# Minibinder designs against an SMI1 / KNR4 family protein

The target was an SMI1 / KNR4 family protein from Bacillales.

Target sequence: MKMERMHESLSIEDLERFEHSHSITIPREYRDFLLEYNGGYPNPSVYKISEKLGESIVNIFYGIGTMYDNLEKKFDLFDEIVEAGFMPIADDPSGNQICIGISKQYFGQVYHWAHCEETEEMENIYFLSNSFNDFLNCLYED

Starting binder: MEQEYRLAKEAIENLEYQLEVVRRYLDRAKGNPEKQALYQYFIDKIEEKLRKFRAEEAAYEALMRQ

Here is the predicted structure of the unmutated complex.
Amino acid sequence: MKMERMHESLSIEDLERFEHSHSITIPREYRDFLLEYNGGYPNPSVYKISEKLGESIVNIFYGIGTMYDNLEKKFDLFDEIVEAGFMPIADDPSGNQICIGISKQYFGQVYHWAHCEETEEMENIYFLSNSFNDFLNCLYED
Amino acid sequence: MEQEYRLAKEAIENLEYQLEVVRRYLDRAKGNPEKQALYQYFIDKIEEKLRKFRAEEAAYEALMRQ
């Protein structure tokens, strides 16, 4: 996996400030990813959601800073999923969110959140992997 | 105002990059109608976003010429 069009470097101080302001602890593997790349485009980028939904594509991983696709903006926009114990970390081309668990029971696990689909059934969160690095390692190319 | 213009240009560049990526996936999906439909759907969503941001970019440019 390669990261393309990485964002500006993230300092430890800015990352800690983000964690403190939102009262969260970022899972270690994703924290290391933010410090190294601060978001960007994975290559390859395809992932499987489930038998029912099939596949999607990681559009972009968000970063911390002044870039257009920044975590502060996404936390504000998707506060309902943050309150539920997940942080949005990327989207797909439809605007669905890839999330990582930040509460005790979901900590470090990666999910697909079908936020943009108005579902009448209320089931819209799908388990992807047990860890962030496992998620990245499962990305593939069609 | 100038920051907003820069951010719109950044969004456009990012979407153009992703449009190219998804078009490659569509091209590789020959013989798979379900994947072709998926990737065409994603292309349509990306182009919709591009139209919005290009309109915003143009509006900012018009304001700056005043």

All structures were computed, and every statement about binding is a prediction drawn from those models rather than a measurement.

## The target's I57–P93 patch, Y68 loop and Y41 strand

Once F42→M was made in the binder's second helix, the predicted interaction was badly undermined. Methionine touched target S56, I57 and P93 as phenylalanine had, but binder Y25 lost contact with target E141, and binder R28 with target D142. A flexible chain may have supported this patch less well than a flat ring. The starting design remained the incumbent.

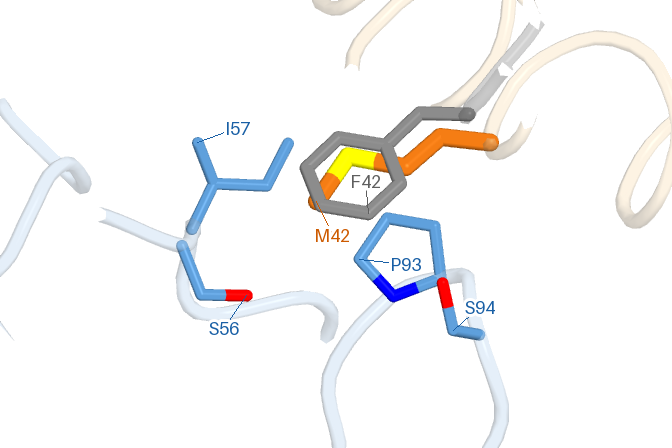
F42→M, with the old side chain in gray, the new one in orange, and target S56, I57 and P93 in blue. Each close-up shows one of several predicted models, with close polar atoms joined by dashes; the text goes by what most predictions agree on, which may be fewer bonds.

With F53→Y, further along the second helix, predicted binding suffered. The ring still lay against target Y68 and now hydrogen-bonded to it. Elsewhere, binder N14 traded its backbone hydrogen bond with target Y41 for a bond to target D69, and binder Q18 came off Y41. That rearrangement perhaps cost more than the hydroxyl earned.

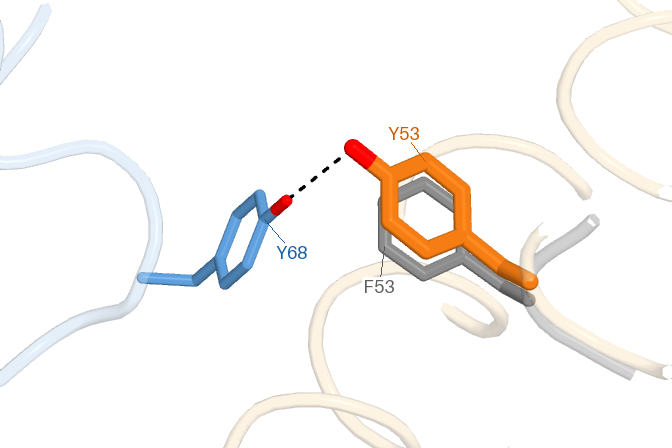
F53→Y beside target Y68.

When the binder took on N14→F in its first helix, the result was a large predicted loss of binding. Asparagine had rested against target Y41 and hydrogen-bonded with it. Phenylalanine is much bulkier and lacks the amide, but the design could not be placed reliably, so its contacts were unknown.

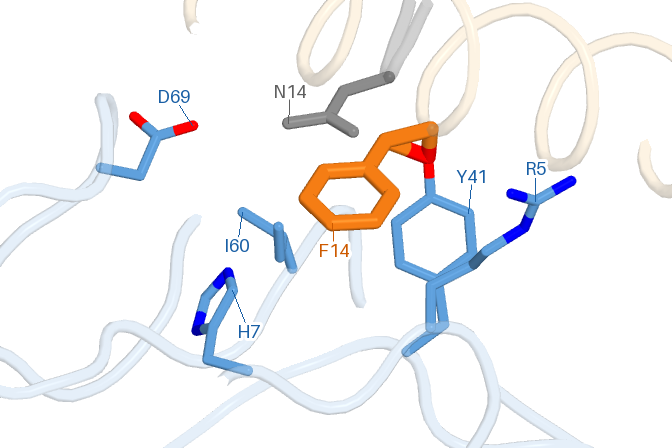
N14→F among target R5, Y41 and D69.

After the binder acquired F42→Q, the modelled complex was far less stable. No trustworthy arrangement emerged to replace the ring's packing against target S56, I57 and P93. A polar amide was probably a poor partner for this largely nonpolar patch.

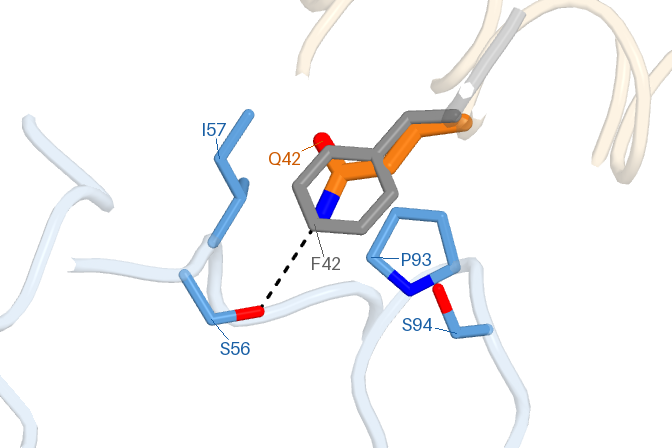
F42→Q with target S56, I57 and P93.

The L38→F design, set against the incumbent, was predicted to be a far weaker binder. Leucine, in the second helix, had leaned on target E55. The larger ring may not have fitted there, although the model was too uncertain to show a clash.

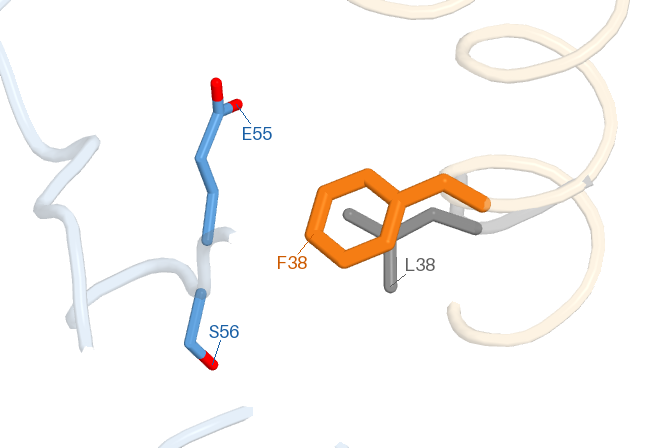
L38→F next to target E55 and S56.

## The target's E55–I60 strand and its surroundings

Once Q18→F was made in the first helix, the predicted interaction was strengthened. Glutamine had touched target Y41 and N59 and hydrogen-bonded to the N59 backbone, whereas phenylalanine spread over target I57, V58, N59 and P93. Binder N14 gained a hydrogen bond to target R5, binder V22 reached target I57, and binder K45 reached target S94, while binder I46 left target P93. The added nonpolar packing or these neighbouring adjustments could have accounted for the gain. This design became the incumbent.

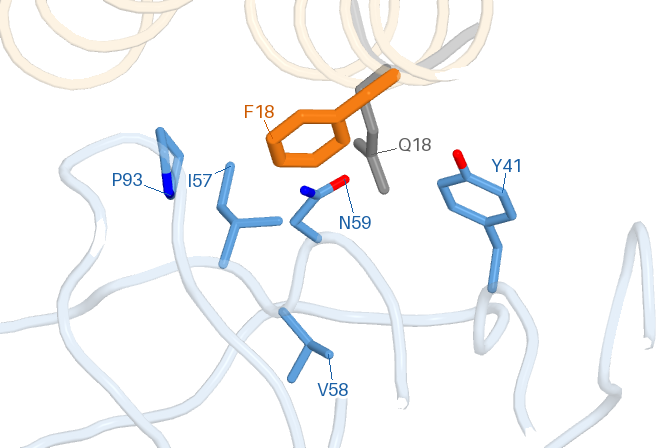
Q18→F with target Y41, I57, V58, N59 and P93.

With F42→M on this new background, predicted binding suffered heavily. Methionine again kept the contacts with target S56, I57 and P93. Binder Y39 gained packing against target D142, but the recently formed contacts of binder V22 and K45 disappeared. Reaching the same partners was apparently no substitute for the ring's shape.

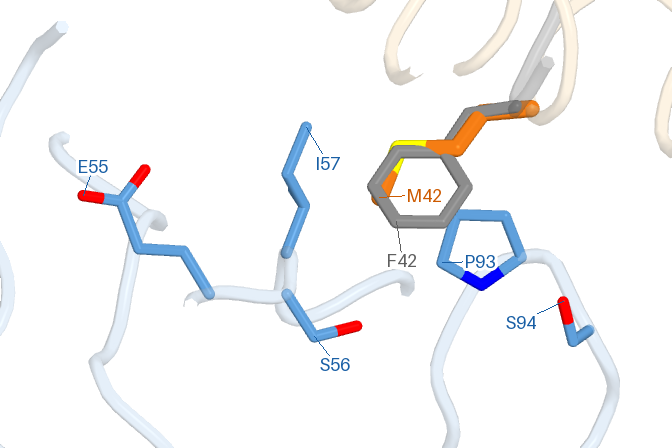
F42→M alongside target S56, I57, P93 and S94.

When the binder took on K35→R, early in the second helix, predicted binding hardly changed. Arginine kept lysine's salt bridges to target E55 and D142, while packing against D142 passed from this residue to binder Y39. Either positive side chain seemed to suit this acidic spot, and the incumbent kept K35.

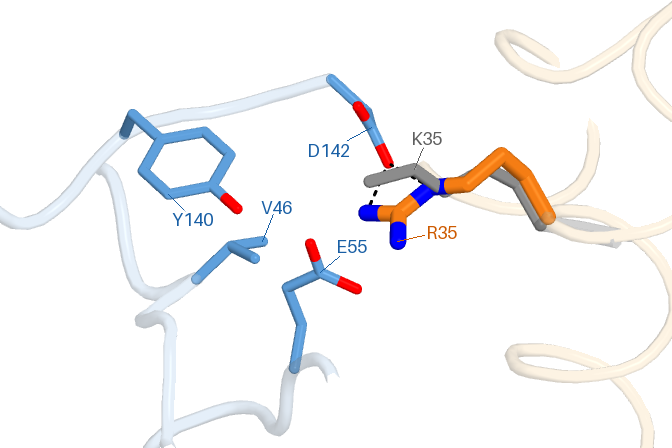
K35→R with target E55 and D142.

After the binder acquired N14→R, the modelled complex was much less stable. Asparagine had hydrogen-bonded to target R5 and sat against target Y41, with a backbone hydrogen bond there too. The design gave no dependable binding geometry, so crowding and repulsion from target R5 were only possible explanations.

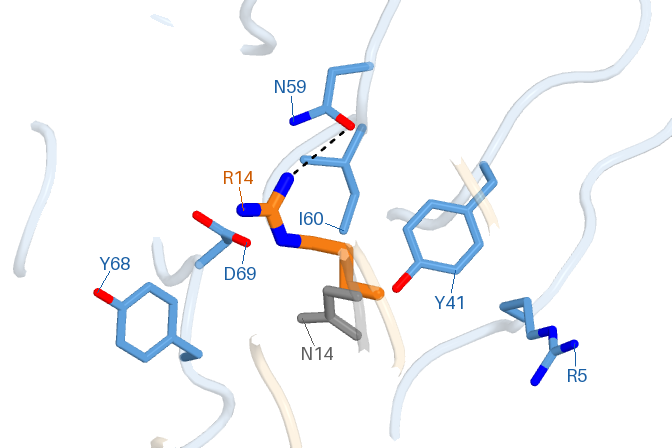
N14→R among target R5, Y41 and D69.

## The target's S45, V46 and I57 surface

The Y25→F design, set against the incumbent, was predicted to bind far more weakly. This first-helix tyrosine had hydrogen-bonded to the side chain and backbone of target S45 and lain against target V46, I57 and E141. Phenylalanine retained only V46 and I57. Binder K35 also lost its salt bridge to target E55, which bonded to binder Y39 instead, and binder K45 left target S94. The hydroxyl appeared to anchor this end of the interface.

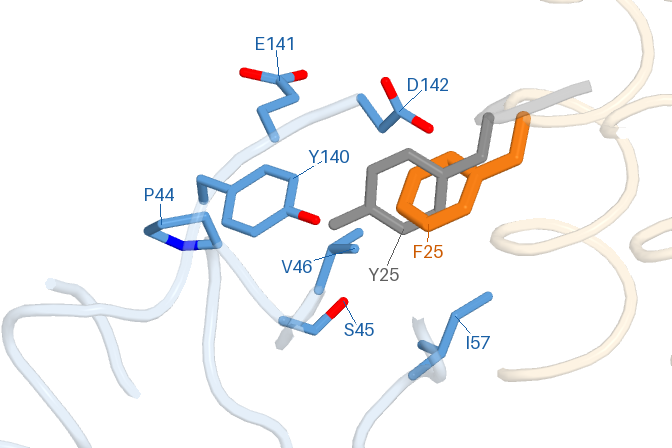
Y25→F with target S45, V46, I57 and E141.

Once Y25→L was made, the predicted interaction was undermined. Leucine likewise kept target V46 and I57 and lost S45 and E141, with the same shifts elsewhere, again suggesting a need for tyrosine's hydroxyl. The contacts did not explain why leucine cost less than phenylalanine.

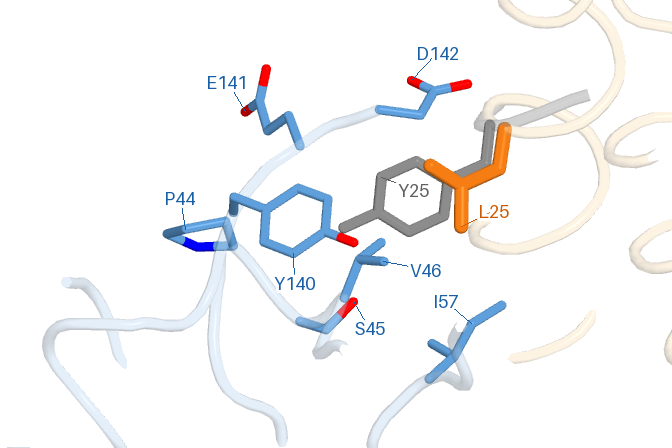
Y25→L beside target S45, V46, I57 and E141.

With F42→V, predicted binding suffered severely, and the binder's position on the target became uncertain. Valine is nonpolar but short, and probably could not span target S56, I57 and P93 as the ring had. Its branching near the backbone is also less favourable in a helix.

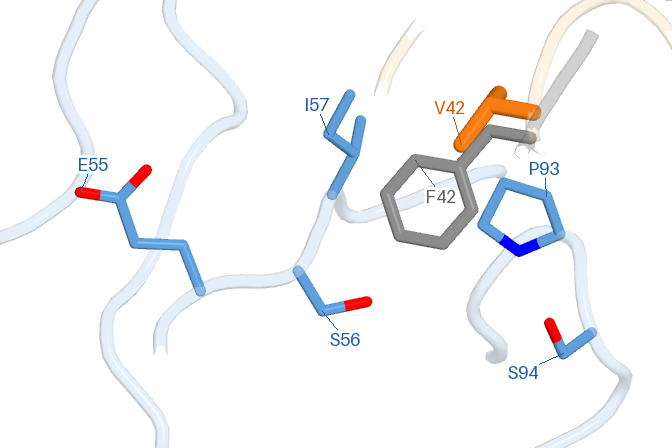
F42→V near target S56, I57 and P93.

## The target's M67–D69 loop and Y41

When the binder took on L7→V, near the start of the first helix, the result was a predicted loss of binding. Valine still touched target Y68, but binder E10 lost contact with target M67, and binder N14 lost its hydrogen bond to target R5. The shorter side chain may have changed how this end of the helix sat.

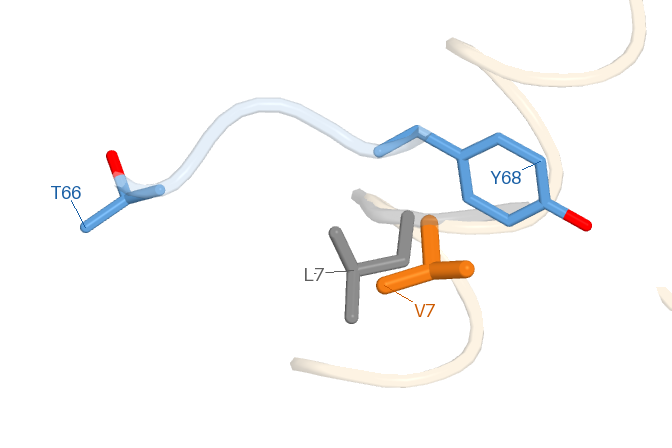
L7→V beside target T66 and Y68.

After the binder acquired N14→Q, the modelled complex was less stable. The backbone hydrogen bond with target Y41 survived, but the packing against that residue and the bond to target R5 did not. Glutamine carries the same amide one carbon further out, which suggested that reach mattered as well as polarity.

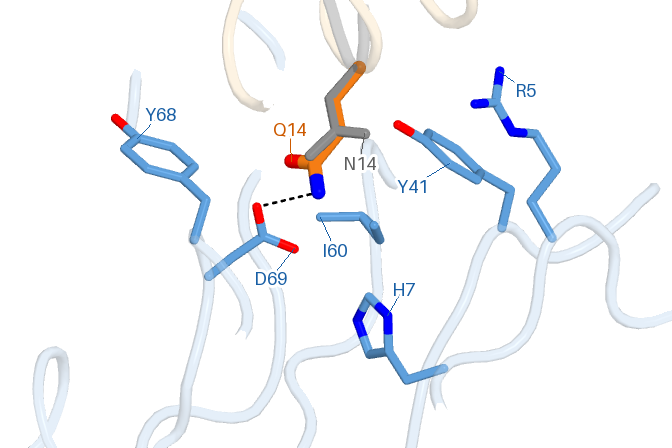
N14→Q with target R5, Y41 and D69.

The E10→Y design, set against the incumbent, was predicted to be a much weaker binder. Glutamate had lain along target M67 and Y68 and hydrogen-bonded to the Y68 backbone, whereas tyrosine only grazed Y68. Binder E13 gained a salt bridge to target R5, and binder Y39 met target D142, but these apparently could not replace the hold on the loop.

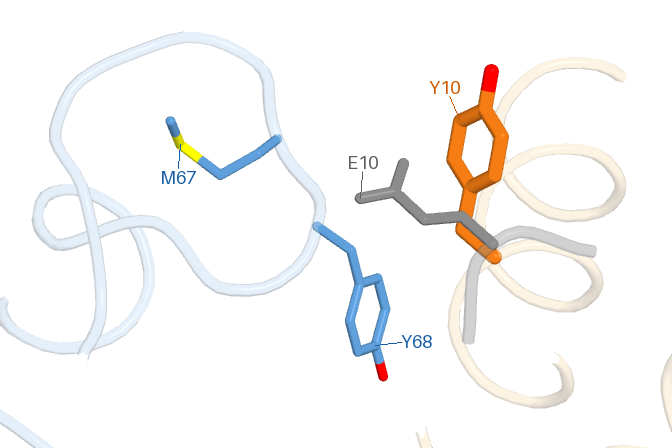
E10→Y next to target M67 and Y68.

## Across the site, from target P93 to S45

Once K49→R was made in the second helix, the predicted interaction stayed about as in the incumbent. Arginine kept lysine's hydrogen bond to the backbone of target P93, added another to that of target D92, and formed a salt bridge with target D91. Binder I46 also returned to P93. The contacts did not explain the lack of benefit, and K49 was retained.

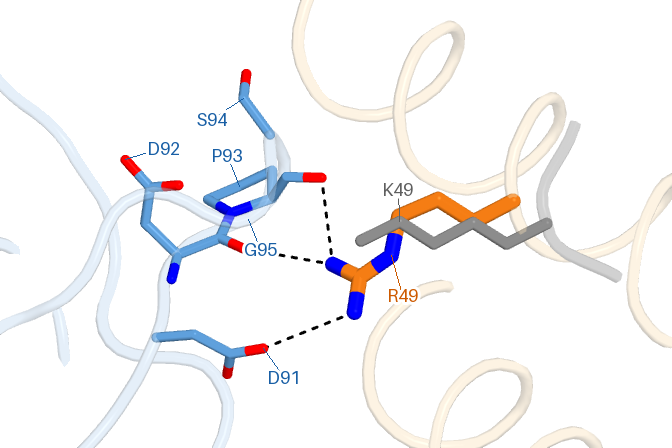
K49→R with target D91, D92 and P93.

With F18→S, predicted binding improved. Serine gave up the ring's packing against target I57, V58, N59 and P93 and hydrogen-bonded to target Y41 and N59. Binder I46 regained target P93, while binder V22 and Y39 left target I57 and binder K45 left target S94. Since phenylalanine had beaten glutamine, neither small size nor polarity alone explained the series, and the placement of serine's short hydroxyl may have been what counted. This design became the incumbent.

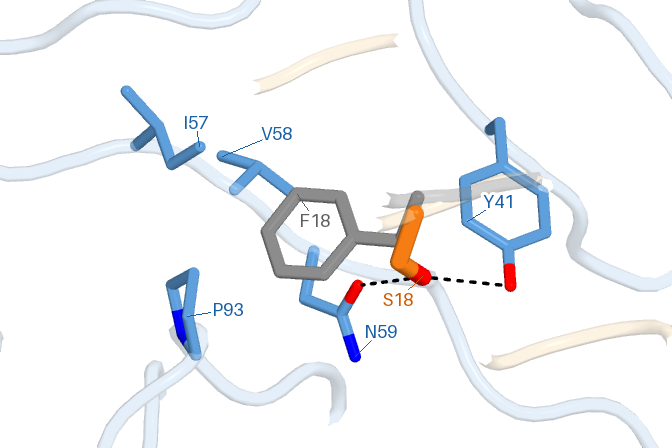
F18→S with target Y41, I57, V58, N59 and P93.

When the binder took on N14→R alongside its new S18, the result was a large predicted loss of binding. Arginine kept the backbone hydrogen bond with target Y41 and lay against target D69 in a salt bridge, but lost asparagine's bond to target R5. Binder E13 gained a salt bridge to R5, while binder E10 left target M67 and binder S18 lost its bond to Y41. The long side chain seemed to find a partner at its neighbours' expense.

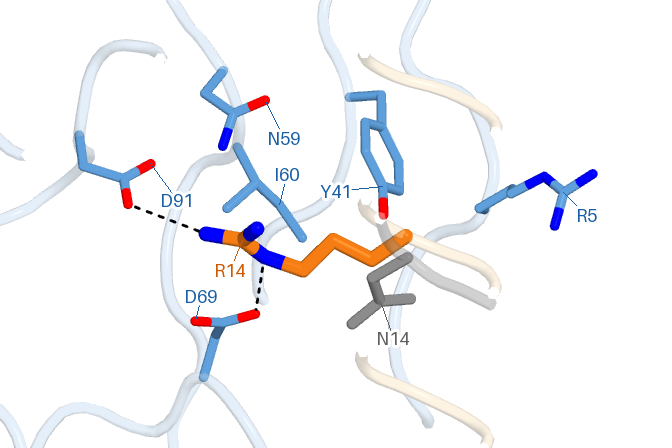
N14→R with target R5, Y41, N59 and D69.

After the binder acquired Y25→W, the modelled complex was far less stable. Tyrosine had bonded to target S45 while nestling against target V46, I57, E141 and D142. Tryptophan is larger and lacks the hydroxyl, so it probably could not reproduce that fit, though no reliable structure was obtained to check.

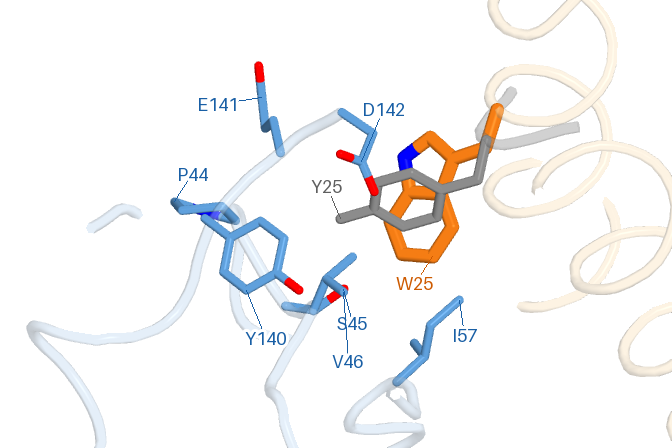
Y25→W among target S45, V46, I57, E141 and D142.

## The interface as a whole

The best design overall differed from the start only by Q18→S, reached by way of phenylalanine, and was predicted to bind far better, with a confidently modelled interface.

Final binder: MEQEYRLAKEAIENLEYSLEVVRRYLDRAKGNPEKQALYQYFIDKIEEKLRKFRAEEAAYEALMRQ

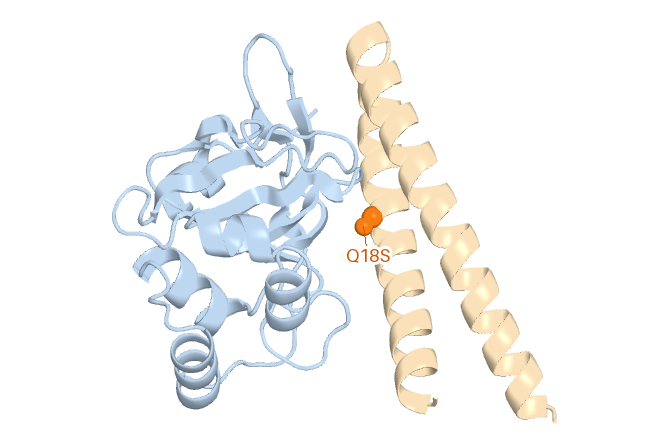
The final complex, with the target in pale blue, the binder in pale orange and the Q18→S side chain as orange spheres.

Along the binder's first helix, the predictions favored precisely placed hydrogen bonds: glutamate at 10 for the backbone of target Y68, asparagine at 14 for target R5 and Y41, serine at 18 for target Y41 and N59, and tyrosine at 25 for target S45. For packing, they favored phenylalanine at binder position 42 over target S56, I57 and P93, binder L7 and F53 against target Y68, and leucine over phenylalanine at binder position 38. Lysine and arginine served about equally at binder positions 35 and 49. Binder Y17 and R28 also contacted the target but were never varied.

The predictions argued against lengthening or enlarging binder residue 14, replacing the tyrosine at 25 or the ring at 42, shortening residue 7, or putting tyrosine at 10 or 53. An extra hydrogen bond or salt bridge did not by itself improve predicted binding, particularly where it came with the loss of contacts already in place.